A tryptophan on one of the target's helices stands out at this site, with side chains from a helix, a strand and a long loop of the starting binder gathered around it. The target is a general stress protein with an FMN-binding split barrel domain, and the binder is a 94-residue miniprotein. None of these binders has been made or assayed, so the structures and effects on binding are all predictions.

Target sequence: MSLSLEDLSRKMKDIDFAMLATRAKGGAIGSRPMSNNREVDYDGTAWFFTDETAFMVSDMEADSAVNLSYQGKSGLLGHRPFFVAVEGRAALIRDRTQFEAHWTKGLERWWPQGIQTPGLVLIQVIGERAHYWDGEKEGEILLEGIK

Starting binder: SMSYEELKAKAERDGKLTKAEFISFMKLLMKKNGIRGADDFNPADFDLKYDADNDDPNTFVFAVSGEDFVKHAEQFVEQAKRQLEEAERKLADS

The predicted pose of the binder on its target:
């Protein structure tokens, strides 16, 4: 039985960080943690702020294919954690109106100039397919066209 | 610049790190664990639950003991390493 998108979103809300994997020049895969905004329900698209100089920005400009993964914690009984890998594509946004639309409270601590920050980039990760592992159960949710 | 072991010892001893020290600690820990992309680490991408000292915005005071903070960071990076391995398989197969 496959999870609904609503079920997937609820499970992802418990996870603080995602790993965003990008393809670098030469074909190597790089990955780094990205903060999950737990106040926003995942609807097939994830949003992250970064700096123009990040290596992942250059990667995604050259090859927009990405993998975004989330792993839950193991339970007290040692159950396999919930895990989801989202295959998708990244779009890099430098439009200030879009920065305003996706700005979350508290980011000023790290970005004191707010949406005016020189070199600020918004990453839109558009999910195409999610594959999940939920204990011994495994399934897939097609994310294309849901918007 | 401080080594990973010096930063670990400082975190365990002091229960806090400066922003620069936290960034260095996490980057070094990720690199030590083979995570390509570690140099993209940016604390702004981590909406961290640590309370900064009200009078020092450059210092992160841990909500747990320094020893527990280090333990949690090491567990996080080990989890991230497993996620990278899975992502490599998925992205390479796509």
């Amino acid at each position: 039985m496959s999870l609904s998108l609503e079920d997937l979103s609820r499970k992802m809300k418990d996870i603080d960080f995602a790993m965003l994997a990008t393809r670098a020049k030469g074909g190597a895969i790089g990955s780094r943690p990205m903060s999950n905004n737990r106040e926003v329900d995942y609807d097939g698209t994830a949003w992250f702020f970064t700096d123009e100089t990040a290596f992942m920005v250059s990667d995604m400009e050259a090859d927009s294919a990405v993998n975004l993964s989330y792993q839950g914690k193991s339970g007290l009984l040692g159950h396999r954690p919930f895990f989801v890998a989202v295959e998708g594509r990244a779009a890099l946004i430098r439009d200030r109106t879009q920065f305003e639309a996706h700005w979350t409270k508290g980011l000023e601590r790290w970005w004191p100039q707010g949406i005016q920050t020189p070199g600020l980039v918004l990453i839109q990760v558009i999910g195409e397919r999610a594959h999940y592992w939920d204990g011994e159960k495994e399934g897939e949710i097609l994310l294309e066209g849901i918007k | 610049s401080m080594s990973y072991e010096e930063l670990k010892a400082k975190a365990e001893r002091d229960g806090k790190l400066t922003k620069a020290e936290f960034i260095s600690f996490m980057k070094l820990l990720m690199k030590k664990n083979g995570i390509r992309g570690a140099d993209d680490f940016n604390p702004a991408d981590f909406d961290l639950k640590y309370d900064a000292d009200n009078d020092d915005p450059n210092t992160f005071v841990f909500a747990v003991s320094g020893e527990d903070f280090v333990k949690h960071a090491e567990q996080f990076v080990e989890q991230a390493k497993r996620q990278l391995e899975e992502a490599e398989r998925k992205l390479a197969d796509s």

The binder's long loop runs past target Ser31, Arg32 and Phe55 to reach that tryptophan, Trp110. Its third helix lies across the target's strands, over Phe17, Met19 and Gln71.

## Step 1: Position 36

R36E is disfavored by the calculation. In the binder's loop, Arg36 hydrogen-bonds to the backbone of target Ile29 and pairs main chain to main chain with target Ser31. Glutamate reverses the charge and cannot act as a side-chain donor, which may be the trouble, but the variant has no reliable placement to inspect. The starting sequence remains the working design.

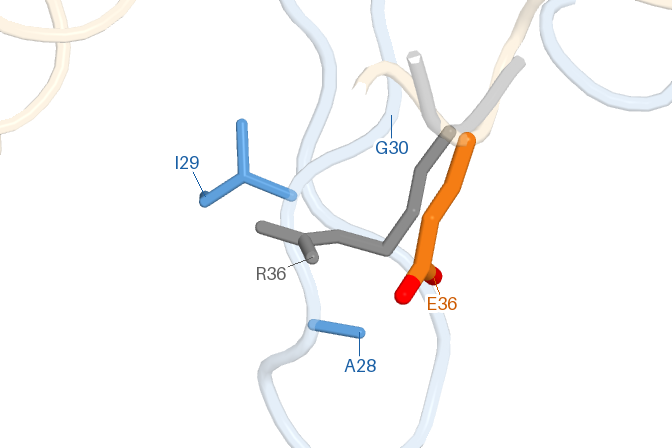
R36E beside target Ala28, Ile29 and Gly30, with the old side chain gray, the new one orange and target residues blue. In every panel, a dashed line is a polar contact in that particular model; some don't hold up in repeat predictions, and the text doesn't count them.

## Step 2: Loop, strand and helix

Together, D39E+F60E+Q83N+A92W are expected to hurt. Beforehand, loop residue Asp39 rests on target Phe55, and strand residue Phe60 on target Arg109 and Trp110. In the third helix, Gln83 hydrogen-bonds to target Ser69 and Ala92 grazes target Arg23. The new complex is too uncertain to read, so the set is dropped with no single replacement to blame.

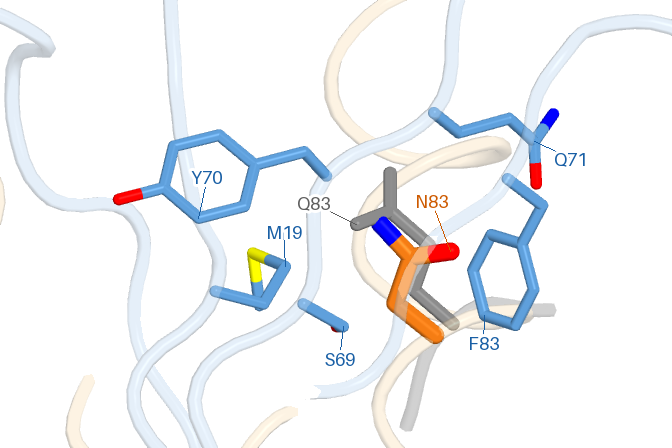
Q83N laid onto the earlier design's pose, near target Met19, Ser69, Tyr70, Gln71 and Phe83.

## Step 3: Position 60

The calculation disfavors F60R, and it is not kept. Binder Phe60 offers a nonpolar ring to target Trp110 and Arg109. Arginine would bring a positive charge up to another arginine, a plausible penalty, though the model cannot position this variant with confidence.

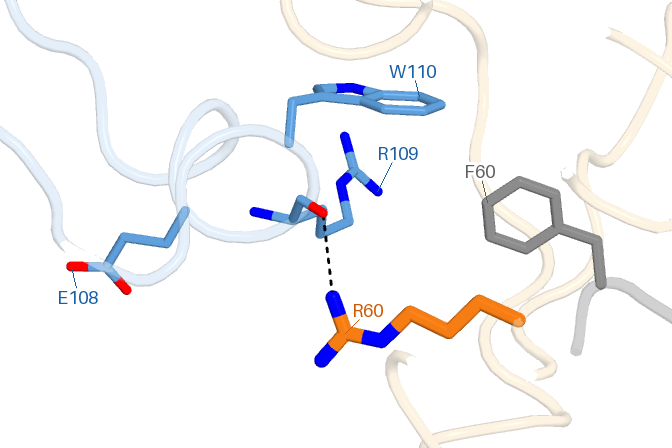
F60R with target Glu108, Arg109 and Trp110.

## Step 4: Position 40

D40F is expected to hurt. Asp40, in the binder's loop, forms a salt bridge with target Arg32 and hydrogen-bonds to the backbone of target Phe55 and Met56, much as a carboxylate caps the start of a helix. Phenylalanine can do neither job, which probably explains why no dependable binding mode emerges. Asp40 stays.

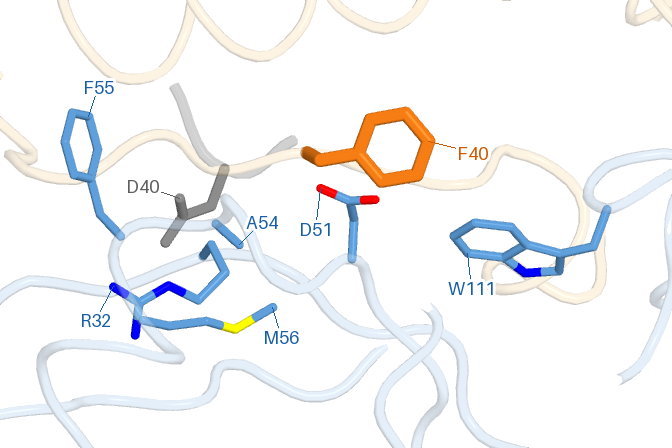
D40F among target Arg32, Ala54, Phe55, Met56 and Trp111.

## Step 5: Position 51

D51F is strongly favored by the calculation and enters the working design. Neither aspartate nor phenylalanine holds a steady contact with the target from this loop position, but the binder shifts as a whole. Its Gln79 and Ala80 now meet target Phe17, while its Phe46 leaves that ring. Binder Asp45 rearranges its hydrogen bonding with target Ser35, and binder Lys19 comes off target Trp110. The benefit seems indirect, perhaps through the loop's conformation, and local contacts do not explain it.

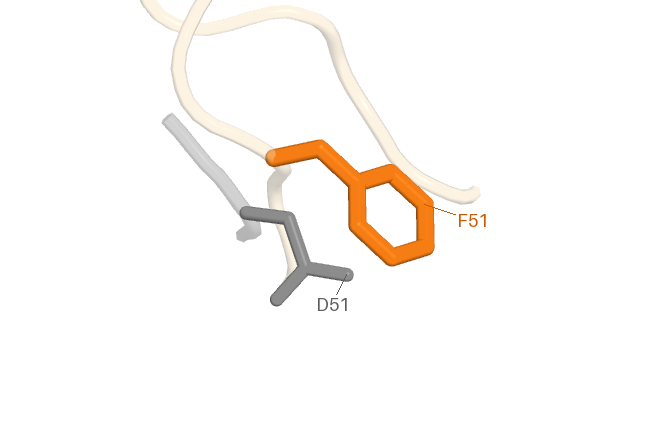
D51F, with the old binder laid onto the new pose and no target residue near enough to draw.

## Step 6: Position 83

Q83T is expected to help a great deal, and is carried forward with D51F. In the third helix, Gln83 lies against target Met19, Tyr70 and Gln71 and hydrogen-bonds to the backbone of Ser69. Threonine touches Met19, Ser69 and Gln71 without that bond, and binder Arg36 also loses its bond to target Ile29. The compact side chain may sit more easily in this particular design, but the contacts give no clear reason for so large a gain.

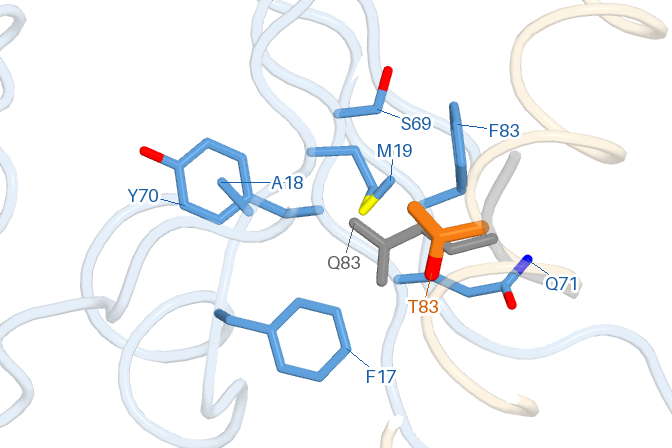
Q83T against target Phe17, Met19, Ser69, Tyr70 and Gln71.

## Step 7: Position 47

D47P leaves the prediction essentially unchanged. Neither residue engages the target steadily, and the binder's loop apparently tolerates proline's restricted backbone here. The working design keeps Asp47.

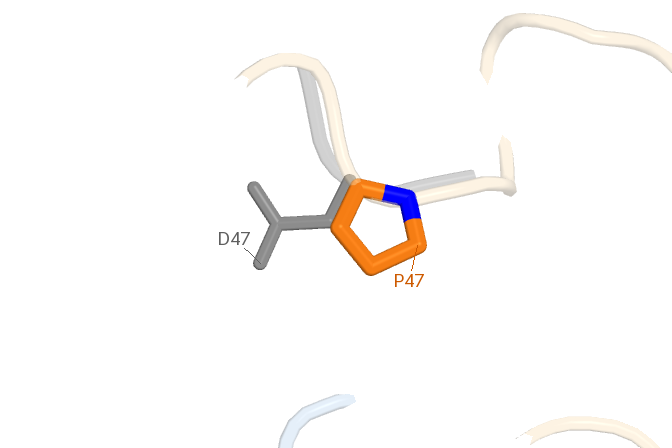
D47P, with no target residue close enough to be shown.

## Step 8: Valine at position 60

The calculation is indifferent to F60V, which is not adopted. In the current pose Phe60 leans on target Trp110, and valine does the same. Elsewhere the contacts trade off: binder Lys19 regains Trp110, for example, and binder Arg36 recovers its bond to target Ile29 while losing its main-chain pairing with Ser31. A small nonpolar side chain seems to be enough at position 60.

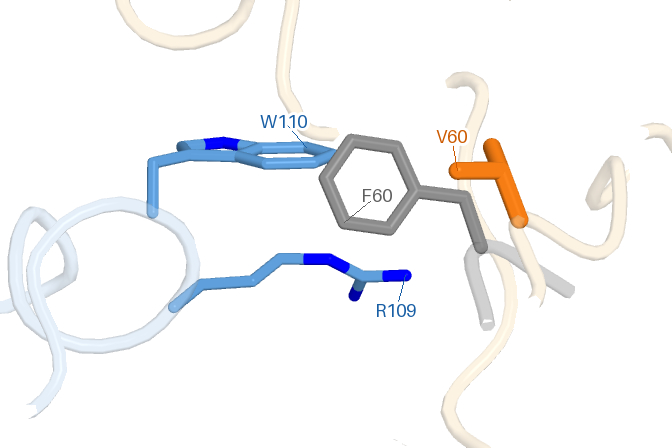
F60V beside target Arg109 and Trp110.

## Step 9: Position 37

G37Y is strongly disfavored, so glycine stays. Gly37 of the binder's loop only skims target Gly30, Ser31 and Arg32, whereas tyrosine presses against Gly30 and Arg32. The neighboring main-chain bond from binder Arg36 to target Ser31 disappears, and binder Asp47 approaches the like-charged target Asp16. A new hydrogen bond from binder Thr83 to target Gln71 does not compensate. The ring may be forcing the loop out of its preferred path.

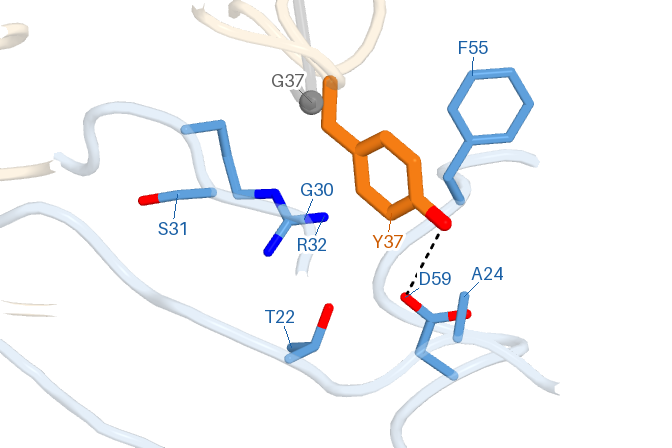
G37Y near target Gly30, Ser31, Arg32 and Phe55.

## Step 10: Loop and helix

The set R36P+N42T+L48F+A80N is expected to hurt badly and is discarded. Pro36 touches target Gly30 and Ser31 but lacks the main-chain bond that arginine makes. Thr42 scarcely reaches target Trp111, on which Asn42 rests. Phe48 keeps target Trp110 but gives up leucine's contacts with Gly106 and Arg109. In the helix, Asn80 puts a polar amide where alanine meets target Phe17 and Met19, and extends to Pro33. Any of these could be costly, and their effects cannot be separated.

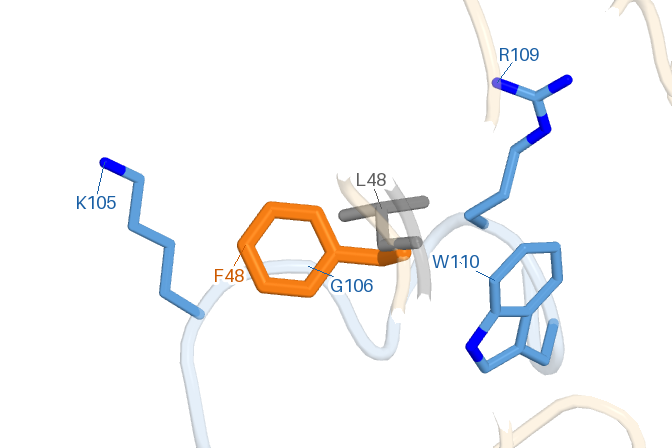
L48F with target Lys105, Gly106, Arg109 and Trp110.

## Step 11: Position 90

K90F is neither favored nor disfavored. Near the end of the third helix, Lys90 lies along target Phe83 and Trp133. Phenylalanine keeps these and adds target Ala85 and His131, while binder Asp47 again drifts toward target Asp16. The broader packing brings no net predicted benefit, and lysine is retained.

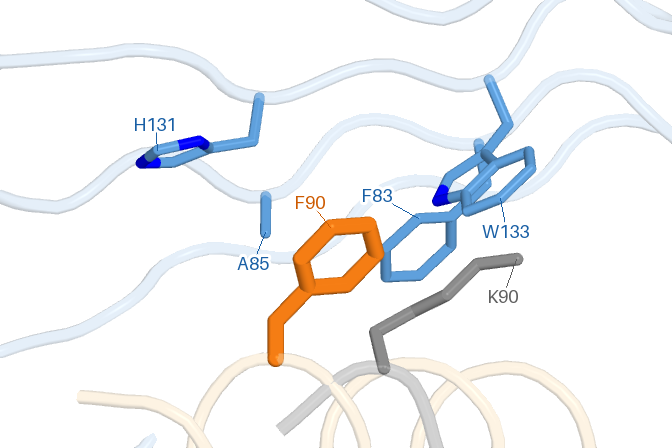
K90F against target Phe83, Ala85, His131 and Trp133.

## Step 12: Alanine at position 37

The calculation strongly disfavors G37A. Alanine only brushes target Ser31, yet binder Arg36 loses its main-chain bond to that residue, binder Asp45 no longer packs against target Ser35, and binder Asp47 nears target Asp16. The lost bond and the charge approach each occur in neutral variants too, so neither alone is a sufficient cause. Since a methyl group and a ring both fare so poorly, the loop probably needs a conformation or a close approach that glycine allows. Gly37 remains.

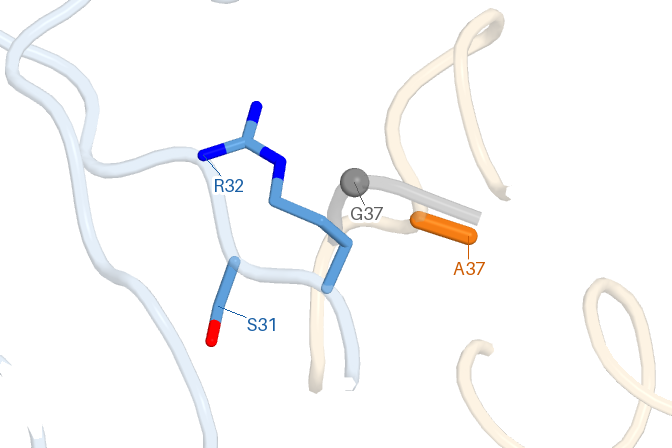
G37A next to target Ser31 and Arg32.

## Step 13: Asparagine at position 40

D40N is expected to hurt severely and is set aside. Asparagine has nearly the shape of Asp40, but it cannot form the salt bridge to target Arg32 and is a weaker partner for the backbone amides of target Phe55 and Met56. No trustworthy complex is obtained. With size held almost constant, the negative charge looks like the essential feature.

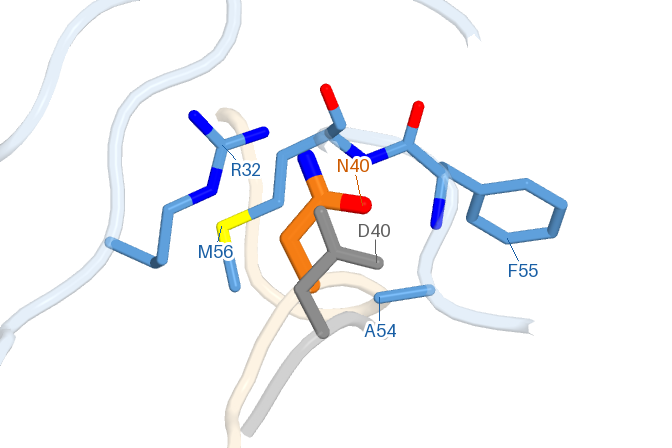
D40N laid onto the earlier design's pose, with target Arg32, Ala54, Phe55 and Met56.

## Step 14: Along the loop

R36P+D40Y+A44S+L48M is heavily disfavored, leaving the working design as it is. The replacements fall on Arg36 by target Ser31, Asp40 by target Arg32, Ala44 on target Trp110 and Trp111, and Leu48 on target Gly106, Arg109 and Trp110. Where the new side chains would lie is uncertain. Given the single replacements at position 40, losing the aspartate could be enough, although the others may contribute.

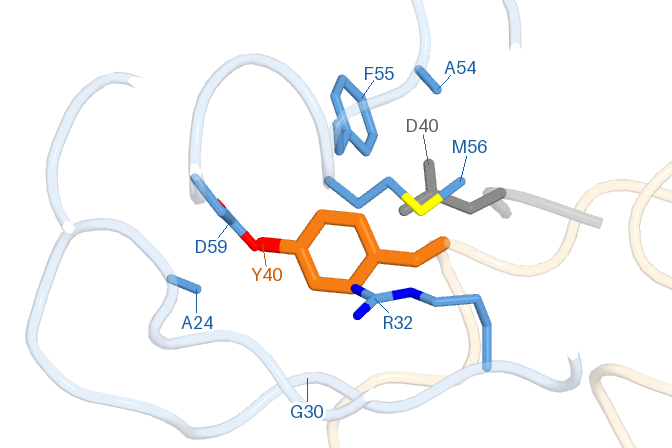
D40Y among target Arg32, Ala54, Phe55 and Met56.

## Step 15: Leucine at position 90

K90L makes no appreciable difference to the calculation and is not taken up. Leucine covers target Phe83 and Trp133 just as lysine does. Those rings seem content with any of the hydrocarbon surfaces offered, including the stem of a lysine.

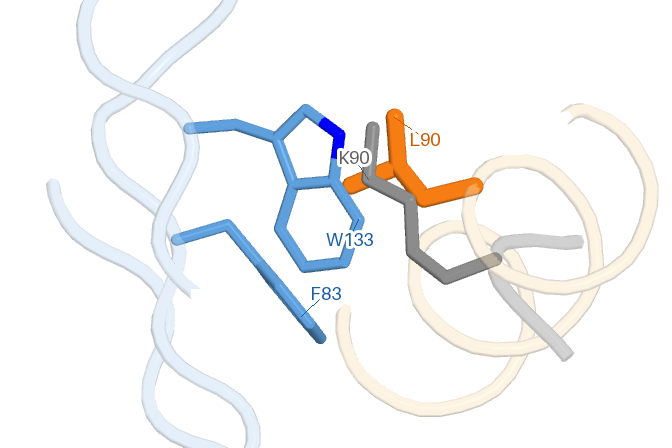
K90L beside target Phe83 and Trp133.

## Step 16: Positions 47, 60, 83 and 84

The combination D47P+F60V+T83Q+L84A is favored by the calculation and becomes the working design. Pro47 lightly touches target Asp16, where aspartate has no steady contact, and Val60 keeps the contact with target Trp110. The restored Gln83 reaches beyond threonine's contacts to target Phe17, Tyr70 and Phe83, and hydrogen-bonds to the backbone of Phe17, Ser69 and Gln71. Ala84, like leucine before it, makes only glancing contact around target Met19 and Ser31. Among the changes elsewhere, binder Lys19 gains target Trp110 as binder Leu48 loses it.

D47P and F60V are each neutral alone, and glutamine is much less favored than threonine when Leu84 is its neighbor. One reading is that the smaller Ala84 lets glutamine settle against the target's strands. L84A is never tried alone, however, so the credit belongs to the set.

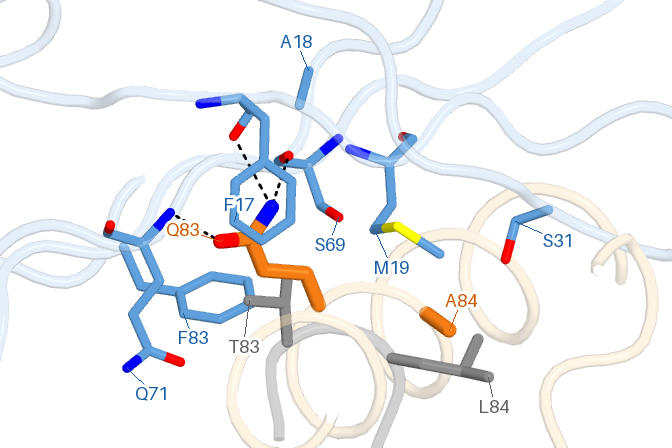
T83Q+L84A with target Phe17, Met19, Ser31, Ser69, Gln71 and Phe83.

## What the target wants

The best design of the series carries D47P+D51F+F60V+L84A, and the calculation favors it over the start by a wide margin.

Its sequence: SMSYEELKAKAERDGKLTKAEFISFMKLLMKKNGIRGADDFNPADFPLKYFADNDDPNTVVFAVSGEDFVKHAEQFVEQAKRQAEEAERKLADS

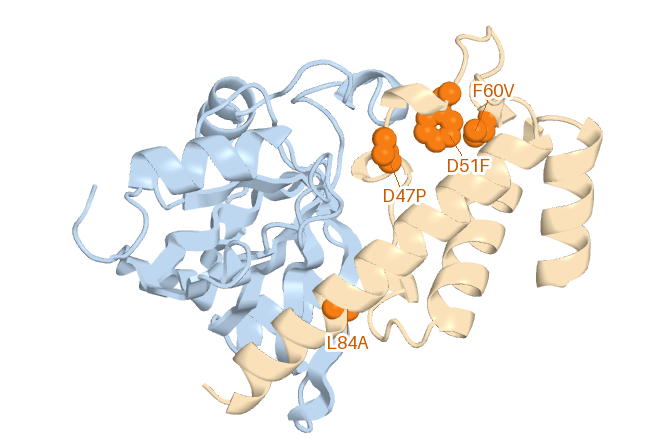
The whole final complex, with the target pale blue, the binder pale orange and side chains that differ from the start as orange spheres.

In the binder's loop, the predictions favor aspartate at position 40, facing target Arg32 and the backbone of Phe55 and Met56, and glycine at 37, which in the final model pairs with the main chain of target Ser31. Arginine is preferred to glutamate at 36. Phenylalanine is much preferred to aspartate at 51, and in the final complex it joins binder Lys19, Pro43, Ala44 and Val60 around target Trp110. Position 60 does about equally well with phenylalanine or valine.

The third helix carries the other half of the modelled interface. Its Phe76 and Ala80 cover the nonpolar patch formed by target Phe17, Met19 and Pro33, and its Leu91 sits by target Ala21 and Ile29, though none of these is varied alone. The choice at 83 appears to depend on context: threonine is favored in the earlier setting, while a hydrogen-bonding glutamine serves alongside Ala84, Pro47 and Val60. Position 90 accepts lysine, leucine or phenylalanine.

The predictions argue against adding a side chain at 37, placing a charge at 60, and giving up the carboxylate at 40, even for an amide of the same shape.